Interviewer: The target is a bacteriophage protein from Burkholderia multivorans: MPRILAIGIYRVFITAIAVRHETGEVAGYVGRMRVTTRSEGGSAIDVAYLDSIRHANGASFDSELSACDYVEQLALARYDACSPAPSACARQPEV

The starting binder is an antibody Fv: VH: EVQLVQSGAEVKKPGESLKISCKGSGYTFSLHSVGWVRQMPGKGLEWMGYIIILVSTARYSEKFKVQVTISADKSISTAYLQWSSLKASDTAMYYCARITRLSSSTYGLDVWGQGTLVTVSS VL: DIVMTQTPLSLSVTPGQPASISCRSSQSLVDDYGNNVLHWYLQKPGQSPQLLIYEASNRFSGVPDRFSGSGSGTDFTLKISRVEAEDVGVYYCMQYLYRSVTFGQGTKVEIK

The predicted pose of the binder on its target:
Amino acid sequence: MPRILAIGIYRVFITAIAVRHETGEVAGYVGRMRVTTRSEGGSAIDVAYLDSIRHANGASFDSELSACDYVEQLALARYDACSPAPSACARQPEV
Amino acid sequence: EVQLVQSGAEVKKPGESLKISCKGSGYTFSLHSVGWVRQMPGKGLEWMGYIIILVSTARYSEKFKVQVTISADKSISTAYLQWSSLKASDTAMYYCARITRLSSSTYGLDVWGQGTLVTVSS
Amino acid sequence: DIVMTQTPLSLSVTPGQPASISCRSSQSLVDDYGNNVLHWYLQKPGQSPQLLIYEASNRFSGVPDRFSGSGSGTDFTLKISRVEAEDVGVYYCMQYLYRSVTFGQGTKVEIK
């Protein structure tokens, strides 16, 4: 079940994805982020989608929780700073 | 155990600079924000702003955004509050607090530093 | 900014008697998930503030059950069922809706 944040007009959906060894055992977790906003008609509009989010050094996370916590901080940094000028942040590159 | 330990009390003169610190331990420092709260003598709590440690991005309440600088050094798990030129009206107790998620979407200040008393007088 | 108004600003209570503190916000504190993003803090004399109640009604870890919170939307109440000497201090409500933060003015609770 995704972790969901509301930041101004944005909704941020955060999940962790297991990365597995060839044996099938979990080697670590990577983060995933989907960001939406609402149109004037009330429909959700995709703003960003980031997959395979890792630590800055390229390492995966030890747990689902730590992956989601990291992604949450990135989302806050990115989309909290865009309020109240959401158009400046729409469709921006990955973080 | 999660702790925030602040630097010691300061006695300063108007016009001097000051940088006080807040060191976190017992948790992954870069995965939380740190907020700063002022309490003037005999007064209530005032929100000053916070820093998103991971990206070193500070946000300020309107009242404080030209008066102080909030920063951090995540390599030593430390957040900072600083003034370039102190005024007597900056005399107050200053608290740092960890911003954390308390439920699925709600944030709060769950752990507070012990406070740093700053006295600015001639 | 969301304005937080506490009443009363000062309260003298006979030991063992109940106390009630009101907090009103200038706008609804209900987030997109139906949570009331209103917290209560206690600052005992000479100490840092400490979290008592989060999301209007949830006791934080280690907080005695004589403390309870209620309310929704714009009107919130903190109750102490039987005030003890250790409960003396200043109580603050705080809102944290959408990363915005404001405190109430504080309510000083004393034993008479």

Where do they meet?

Designer: Mainly along a target helix running through Asp69 to Ala77, plus Asp80 in the following loop and Arg3 and Ile4 on a strand. Binder residues carry H: for the heavy chain or L: for the light, target residues have no prefix, and numbering is sequential along each chain. All structures and binding effects here are computed predictions, not experimental measurements.

Interviewer: With that binder as the baseline, what do H:L54Y and H:Y107G do?

Designer: H:Leu54 in CDR-H2 rests against Tyr70, Gln73 and Leu74. H:Tyr107 in CDR-H3 lies on Glu72 and Leu76 and hydrogen-bonds to Glu72. The pair is predicted to bind worse, with no reliable placement on the target. Crowding at 54 or a more flexible loop at 107 could be responsible.

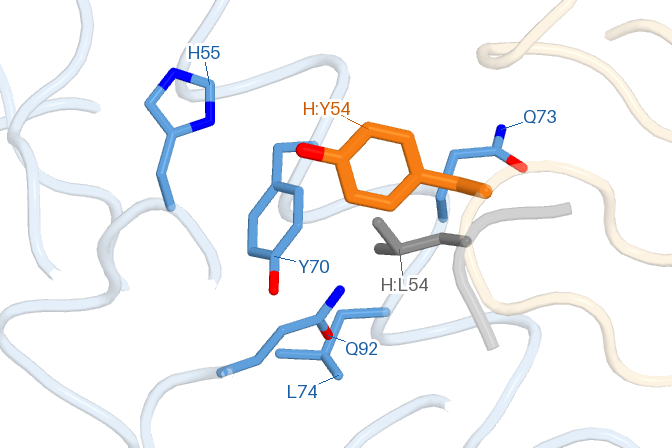
H:L54Y near Tyr70, Gln73 and Leu74, with the old side chain gray, the new one orange and target residues blue. Only one of the repeated predictions is pictured each time, with dashes for its possible hydrogen bonds; a bond that most other predictions lack is treated as absent in the text.

Interviewer: What about H:R59Y with H:Y107A?

Designer: H:Arg59 in CDR-H2 only grazes Asp80 and Ala81, while H:Tyr107 contacts Glu72 and Leu76. The modelled interaction gets weaker, and the new contacts are uncertain. Losing a positive charge near Asp80 may matter, as may losing the ring at 107.

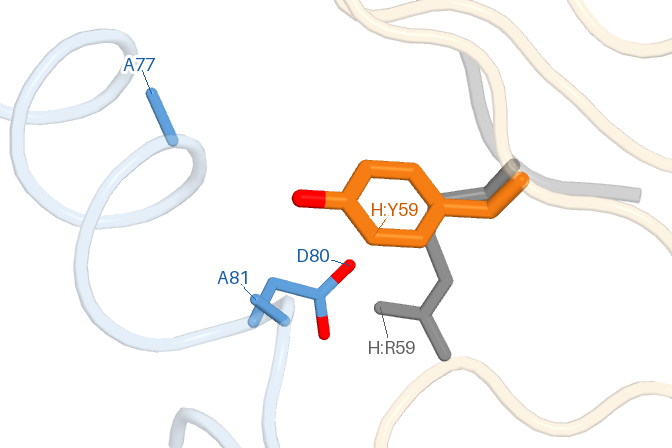
H:R59Y beside Ala77, Asp80 and Ala81.

Interviewer: And H:I52M with H:S105M?

Designer: H:Ile52 in CDR-H2 sits on Leu76 and Ala77, and H:Ser105 in CDR-H3 brushes Ile4. The predicted effect is negative. No dependable arrangement emerges, though flexible methionine might fit that hydrophobic patch less neatly than branched isoleucine.

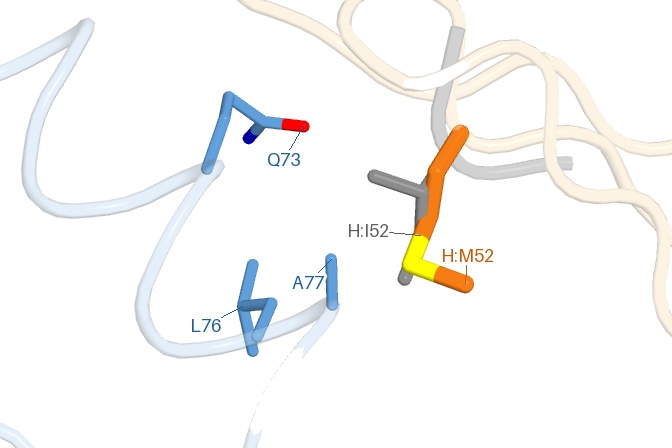
H:I52M with Gln73, Leu76 and Ala77.

Interviewer: How does H:R101Y fare alone?

Designer: H:Arg101 in CDR-H3 forms a salt bridge with Glu72, but also lies against the similarly charged Arg3. Tyrosine is predicted to bind more weakly. Its position is unresolved, but the salt bridge may be worth more than relief from that repulsion.

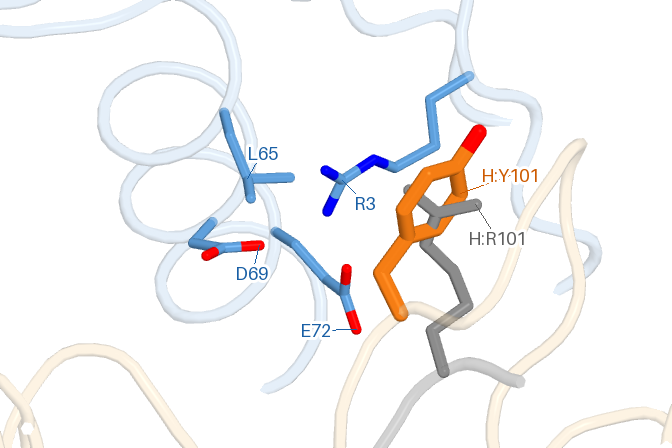
H:R101Y among Arg3, Asp69 and Glu72.

Interviewer: What happens with H:Y107E?

Designer: This removes the tyrosine that hydrogen-bonds to Glu72 and covers Leu76. Predicted binding is about the same, so the baseline stays. Glutamate loses those contacts and puts a negative charge near Glu72, so the contacts don't explain the tolerance. It does caution against blaming the earlier paired results on tyrosine loss alone.

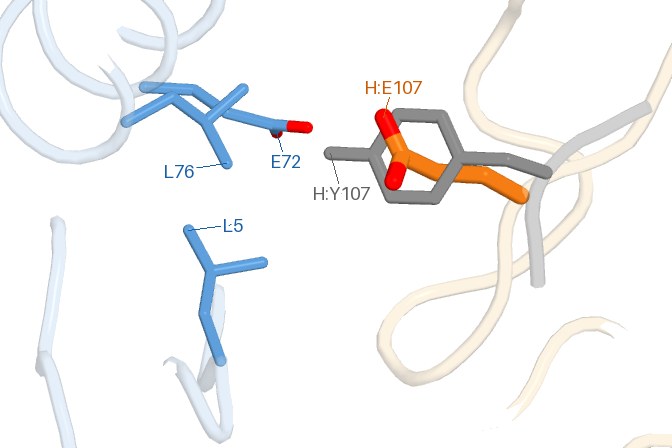
H:Y107E near Leu5, Glu72 and Leu76.

Interviewer: The next round pairs H:I53P with H:S104N. What follows?

Designer: H:Ile53 in CDR-H2 has no persistent target contact, and H:Ser104 in CDR-H3 just reaches Ile4. The predicted effect is neutral, and neither substitution is kept. H:Asn104 makes a backbone-to-backbone hydrogen bond with Ala6, while L:Arg99 in CDR-L3 loses contact with Leu76. Gains and losses may cancel.

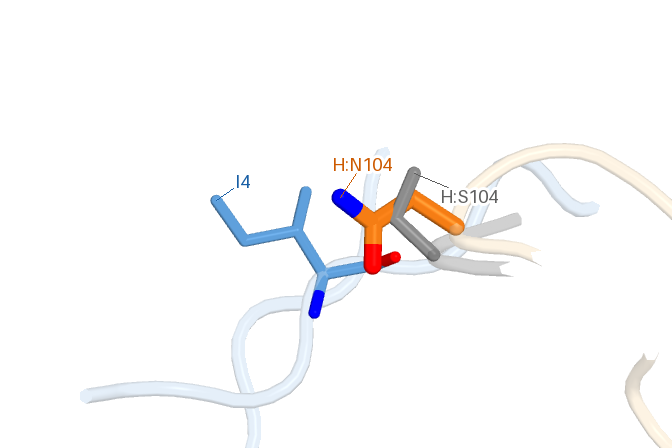
H:S104N near Ile4, with the old binder overlaid on the new pose.

Interviewer: What of H:L31H with L:Y98I?

Designer: H:Leu31 in CDR-H1 leans on Asp69 and Tyr70, whereas L:Tyr98 in CDR-L3 has no regular partner on the target. This variant is predicted to bind worse and has no clear docking position. Polar histidine may replace leucine's packing poorly, although the light-chain substitution could also contribute.

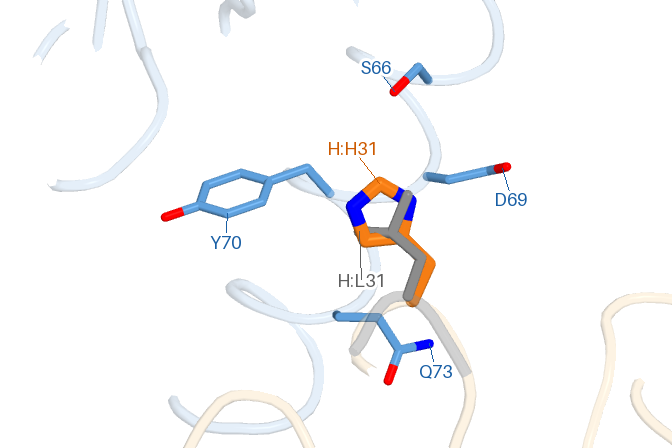
H:L31H beside Ser66, Asp69, Tyr70 and Gln73.

Interviewer: And H:R59N with H:S105I?

Designer: Both old residues make only glancing contacts, H:Arg59 with Asp80 and Ala81, and H:Ser105 with Ile4. The modelled interaction gets weaker, without a trustworthy structure to show why. Each position has now appeared in two unfavorable pairs, but neither has been changed alone.

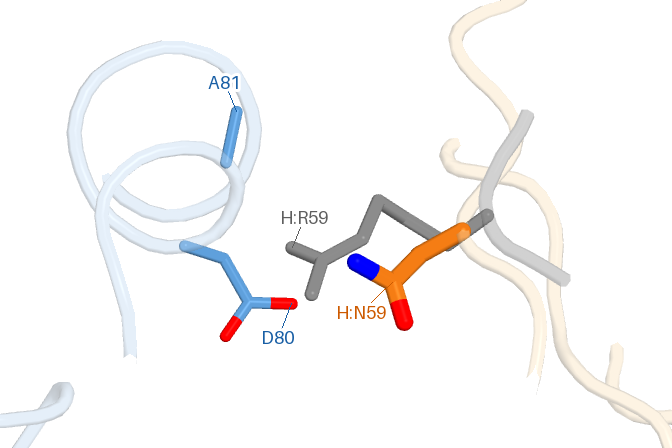
H:R59N next to Asp80 and Ala81.

Interviewer: What does the charge reversal H:R101E do?

Designer: The baseline arginine sits near both Arg3 and its salt-bridge partner Glu72. The predicted effect is negative, and the bound geometry is uncertain. Glutamate could attract Arg3 but would repel Glu72. Together with the tyrosine result, this suggests that pairing with Glu72 is the more valuable role.

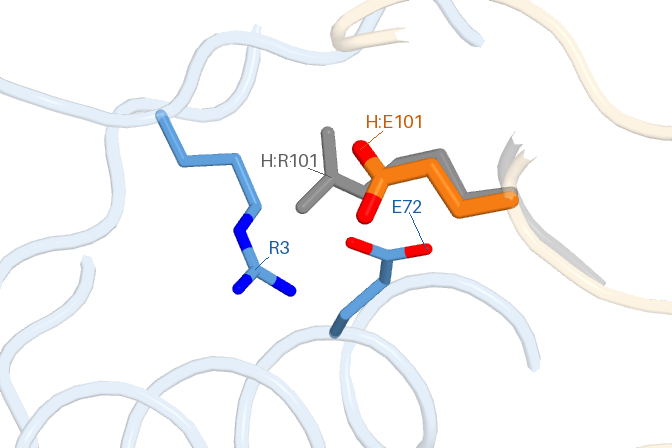
H:R101E with Arg3 and Glu72, the variant overlaid on the earlier design's pose.

Interviewer: How about L:Y33F?

Designer: L:Tyr33 in CDR-L1 rests on Ile4. Phenylalanine is predicted to bind better, and this becomes the baseline. The ring now meets Ala6 and Arg11; elsewhere, H:Arg101 gains packing against Glu72 and L:Arg99 leaves Leu76. Without a hydroxyl needing water or a hydrogen-bond partner, the ring may settle more easily against the strands.

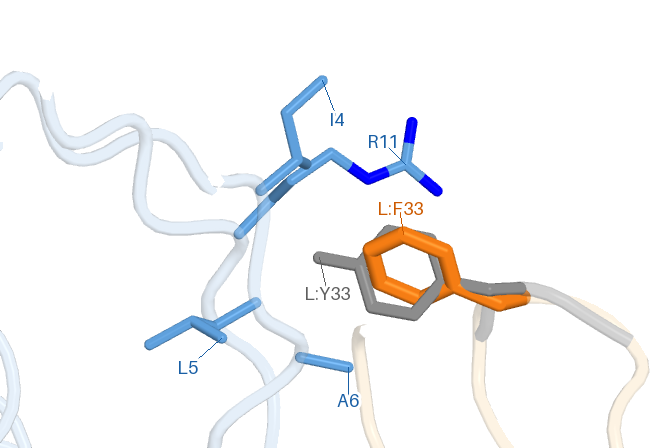
L:Y33F among Ile4, Leu5, Ala6 and Arg11, with the old binder overlaid on the new pose.

Interviewer: What comes of H:S104N with L:S100P?

Designer: H:Ser104 now skims Ile4, Leu5 and Ala6, and L:Ser100 in CDR-L3 makes no lasting contact. The pair is predicted to bind more tightly, and both carry forward. H:Asn104 again bonds backbone to backbone with Ala6, while L:Pro100 still lacks a steady partner. Along the helix, H:Ile52 gains Gln73, H:Thr57 gains Ala77 and H:Val55 trades Ala77 for Tyr70, while H:Leu31 loses Tyr70 and H:Leu54 loses Leu74.

Asparagine may favor a loop shape that pairs with the strand, and proline may stiffen CDR-L3. Since H:S104N was part of a neutral pair earlier, it cannot take sole credit.

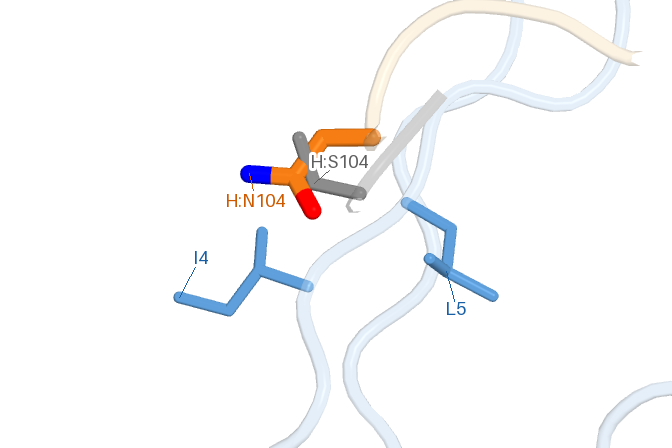
H:S104N beside Ile4 and Leu5.

Interviewer: Where do H:Y50F and H:L54I lead?

Designer: H:Tyr50 in CDR-H2 hydrogen-bonds to Asp80, and H:Leu54 covers Tyr70 and Gln73. The modelled interaction gets weaker. H:Phe50 touches Asp80 without the hydrogen bond, while H:Ile54 keeps leucine's partners. H:Tyr107 gains packing on Glu72, but L:Asp32 in CDR-L1 loses a salt bridge with Arg38. The lost polar links are a plausible cause, though isoleucine's different branching may also count.

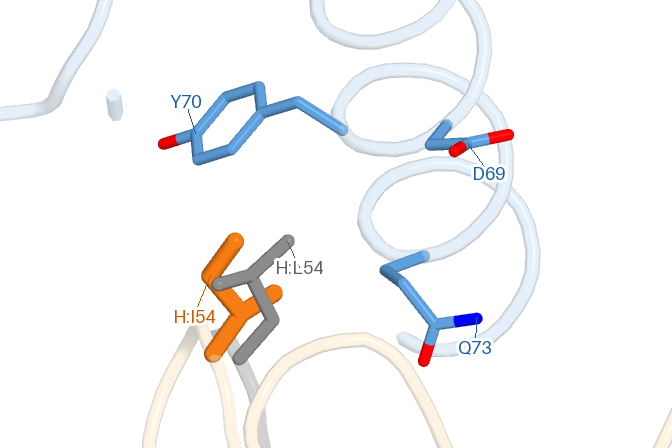
H:L54I near Asp69, Tyr70 and Gln73.

Interviewer: And H:I52Q with H:Y107W?

Designer: H:Ile52 nestles against Gln73, Leu76 and Ala77, and H:Tyr107 bonds to Glu72 and touches Leu76. This variant is predicted to bind far worse, with no convincing bound arrangement. A polar amide on a hydrophobic patch and a bulkier ring nearby could both disturb packing around Leu76.

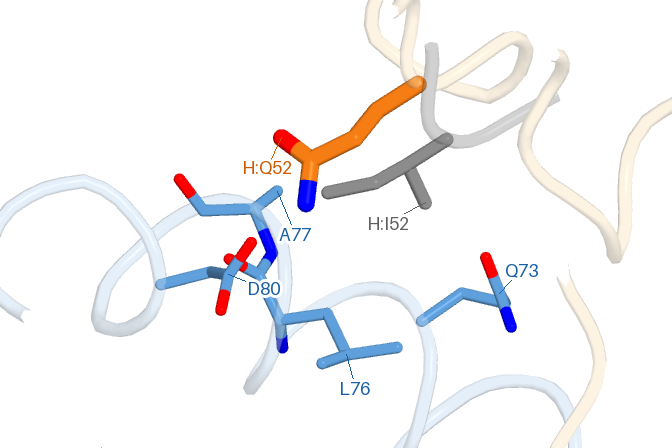
H:I52Q with Gln73, Leu76, Ala77 and Asp80.

Interviewer: What about H:Y107R with L:D31N?

Designer: H:Tyr107 has those same contacts, and L:Asp31 in CDR-L1 lightly touches Ala6. The modelled interaction gets stronger, so both join the baseline. H:Arg107 lies along Glu72 and Leu76 and forms a salt bridge with Glu72, while L:Asn31 only grazes Ala6 and Gly8. H:Asn104 also gains contact with Leu5, and L:Arg99 a hydrogen bond to the Asp80 backbone.

Arginine seems suited here because its long stem preserves packing while its tip complements the acid. The two substitutions' contributions remain unseparated, though.

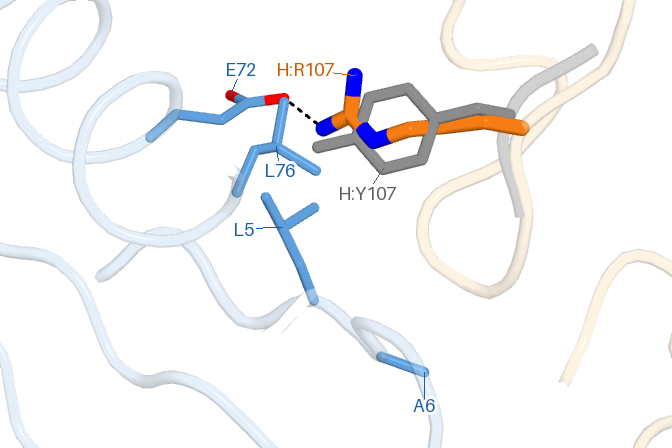
H:Y107R among Leu5, Ala6, Glu72 and Leu76.

Interviewer: How does a round with H:I52F and H:N104Y go?

Designer: H:Ile52 contacts Gln73, Leu76 and Ala77, while H:Asn104 touches Leu5 and bonds to the Ala6 backbone. The predicted effect is negative. H:Phe52 loses Gln73, H:Tyr104 merely brushes Ala6, and H:Arg101 loses contact with Leu5. H:Tyr50 gains packing on Asp80 and a hydrogen bond to its backbone, and L:Leu97 reaches Ile9, but these apparently do not compensate. The larger rings may disrupt the close fit to helix and strand.

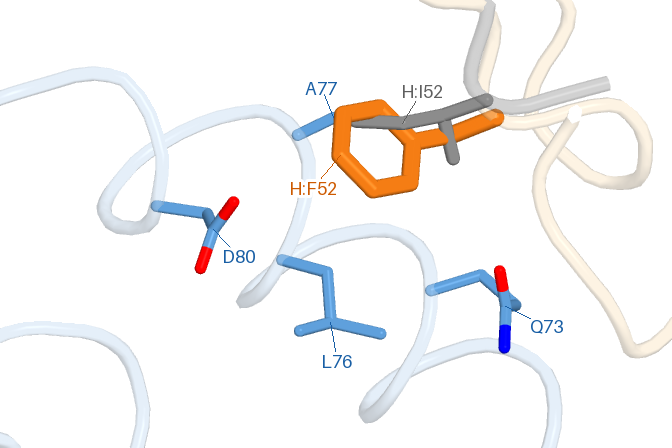
H:I52F beside Gln73, Leu76, Ala77 and Asp80.

Interviewer: What do H:L54F and L:R99D do?

Designer: H:Leu54 lies on Tyr70 and Gln73. L:Arg99 rests against Asp80 and Ala81, forms a salt bridge with Asp80, and hydrogen-bonds to the backbones of Asp80 and Cys82. The pair is predicted to bind far more weakly. H:Phe54 keeps the same partners, but L:Asp99 retains only Ala81. Losing that network and placing an acid near Asp80 is the likelier explanation, although it is not isolated.

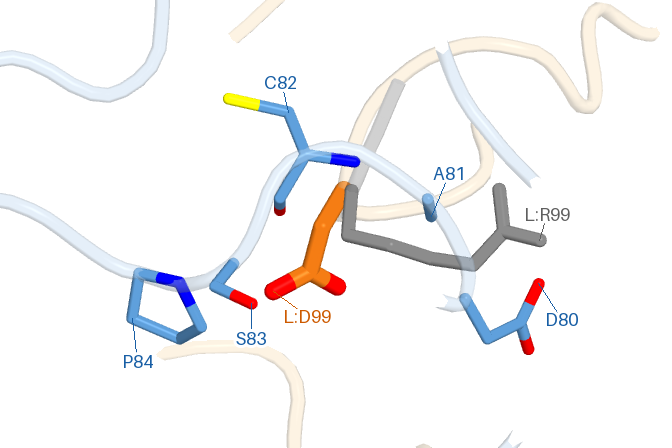
L:R99D along the target loop from Asp80 to Pro84.

Interviewer: And L:F33Y with L:R99P?

Designer: L:Phe33 now contacts Ile4, Leu5, Ala6 and Arg11, and L:Arg99 holds its network from Asp80 to Cys82. The variant is predicted to bind worse. L:Tyr33 gains a hydrogen bond to the Ile4 backbone but loses Arg11. L:Pro99 touches Ala81 and Cys82, yet has neither a charge nor a backbone NH to donate. Both may cost something, since phenylalanine was already favored over tyrosine on its own.

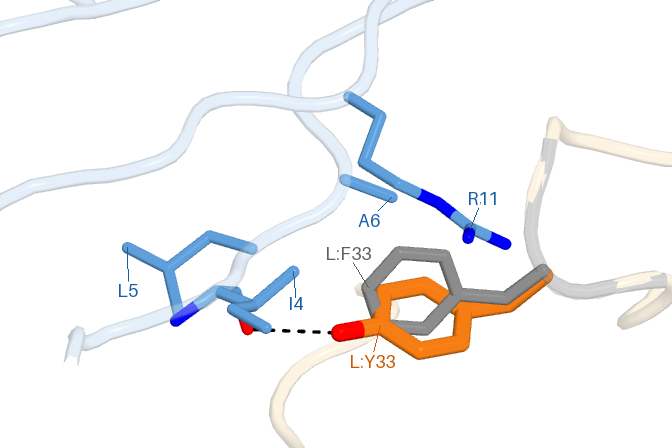
L:F33Y with Ile4, Leu5, Ala6 and Arg11.

Interviewer: Which design comes out best overall?

Designer: The one carrying H:S104N, H:Y107R, L:D31N, L:Y33F and L:S100P. It has a confidently modelled interface and is predicted to bind far better than the start.

Its sequence is: VH: EVQLVQSGAEVKKPGESLKISCKGSGYTFSLHSVGWVRQMPGKGLEWMGYIIILVSTARYSEKFKVQVTISADKSISTAYLQWSSLKASDTAMYYCARITRLSNSTRGLDVWGQGTLVTVSS VL: DIVMTQTPLSLSVTPGQPASISCRSSQSLVNDFGNNVLHWYLQKPGQSPQLLIYEASNRFSGVPDRFSGSGSGTDFTLKISRVEAEDVGVYYCMQYLYRPVTFGQGTKVEIK

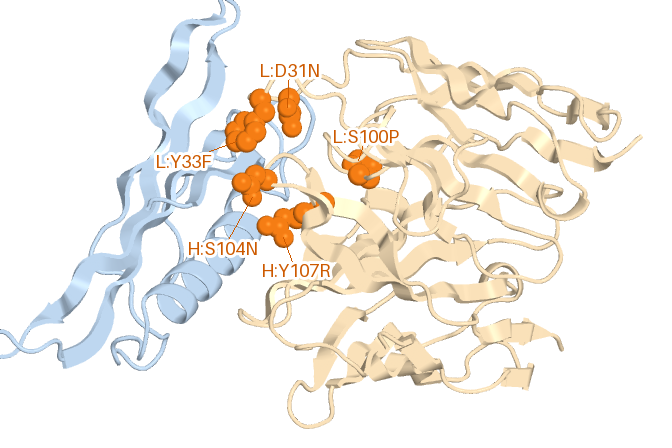
The whole final complex, with the target pale blue, the binder pale orange and side chains that differ from the start as orange spheres.

Interviewer: So what does this target want from a binder?

Designer: The predictions favor positive partners for two of its acids: H:Arg101 and H:Arg107 at Glu72, and L:Arg99 at Asp80, supported by the hydroxyl of H:Tyr50. In return, acidic L:Asp32 pairs with Arg11 and Arg38. Along the helix, they favor aliphatic side chains, as in H:Leu31, H:Ile52 and H:Leu54. At the strands, they favor the nonpolar ring of L:Phe33 and a loop that lets the H:Asn104 backbone meet Ala6.

They disfavor removing the positive charge of H:Arg101 or L:Arg99, dropping the hydroxyl of H:Tyr50, making H:Ile52 polar or larger, and replacing H:Asn104 with a bulky ring. The preferences for H:Arg101 and L:Phe33 rest on single substitutions. The others come from paired changes or modelled contacts and are less certain.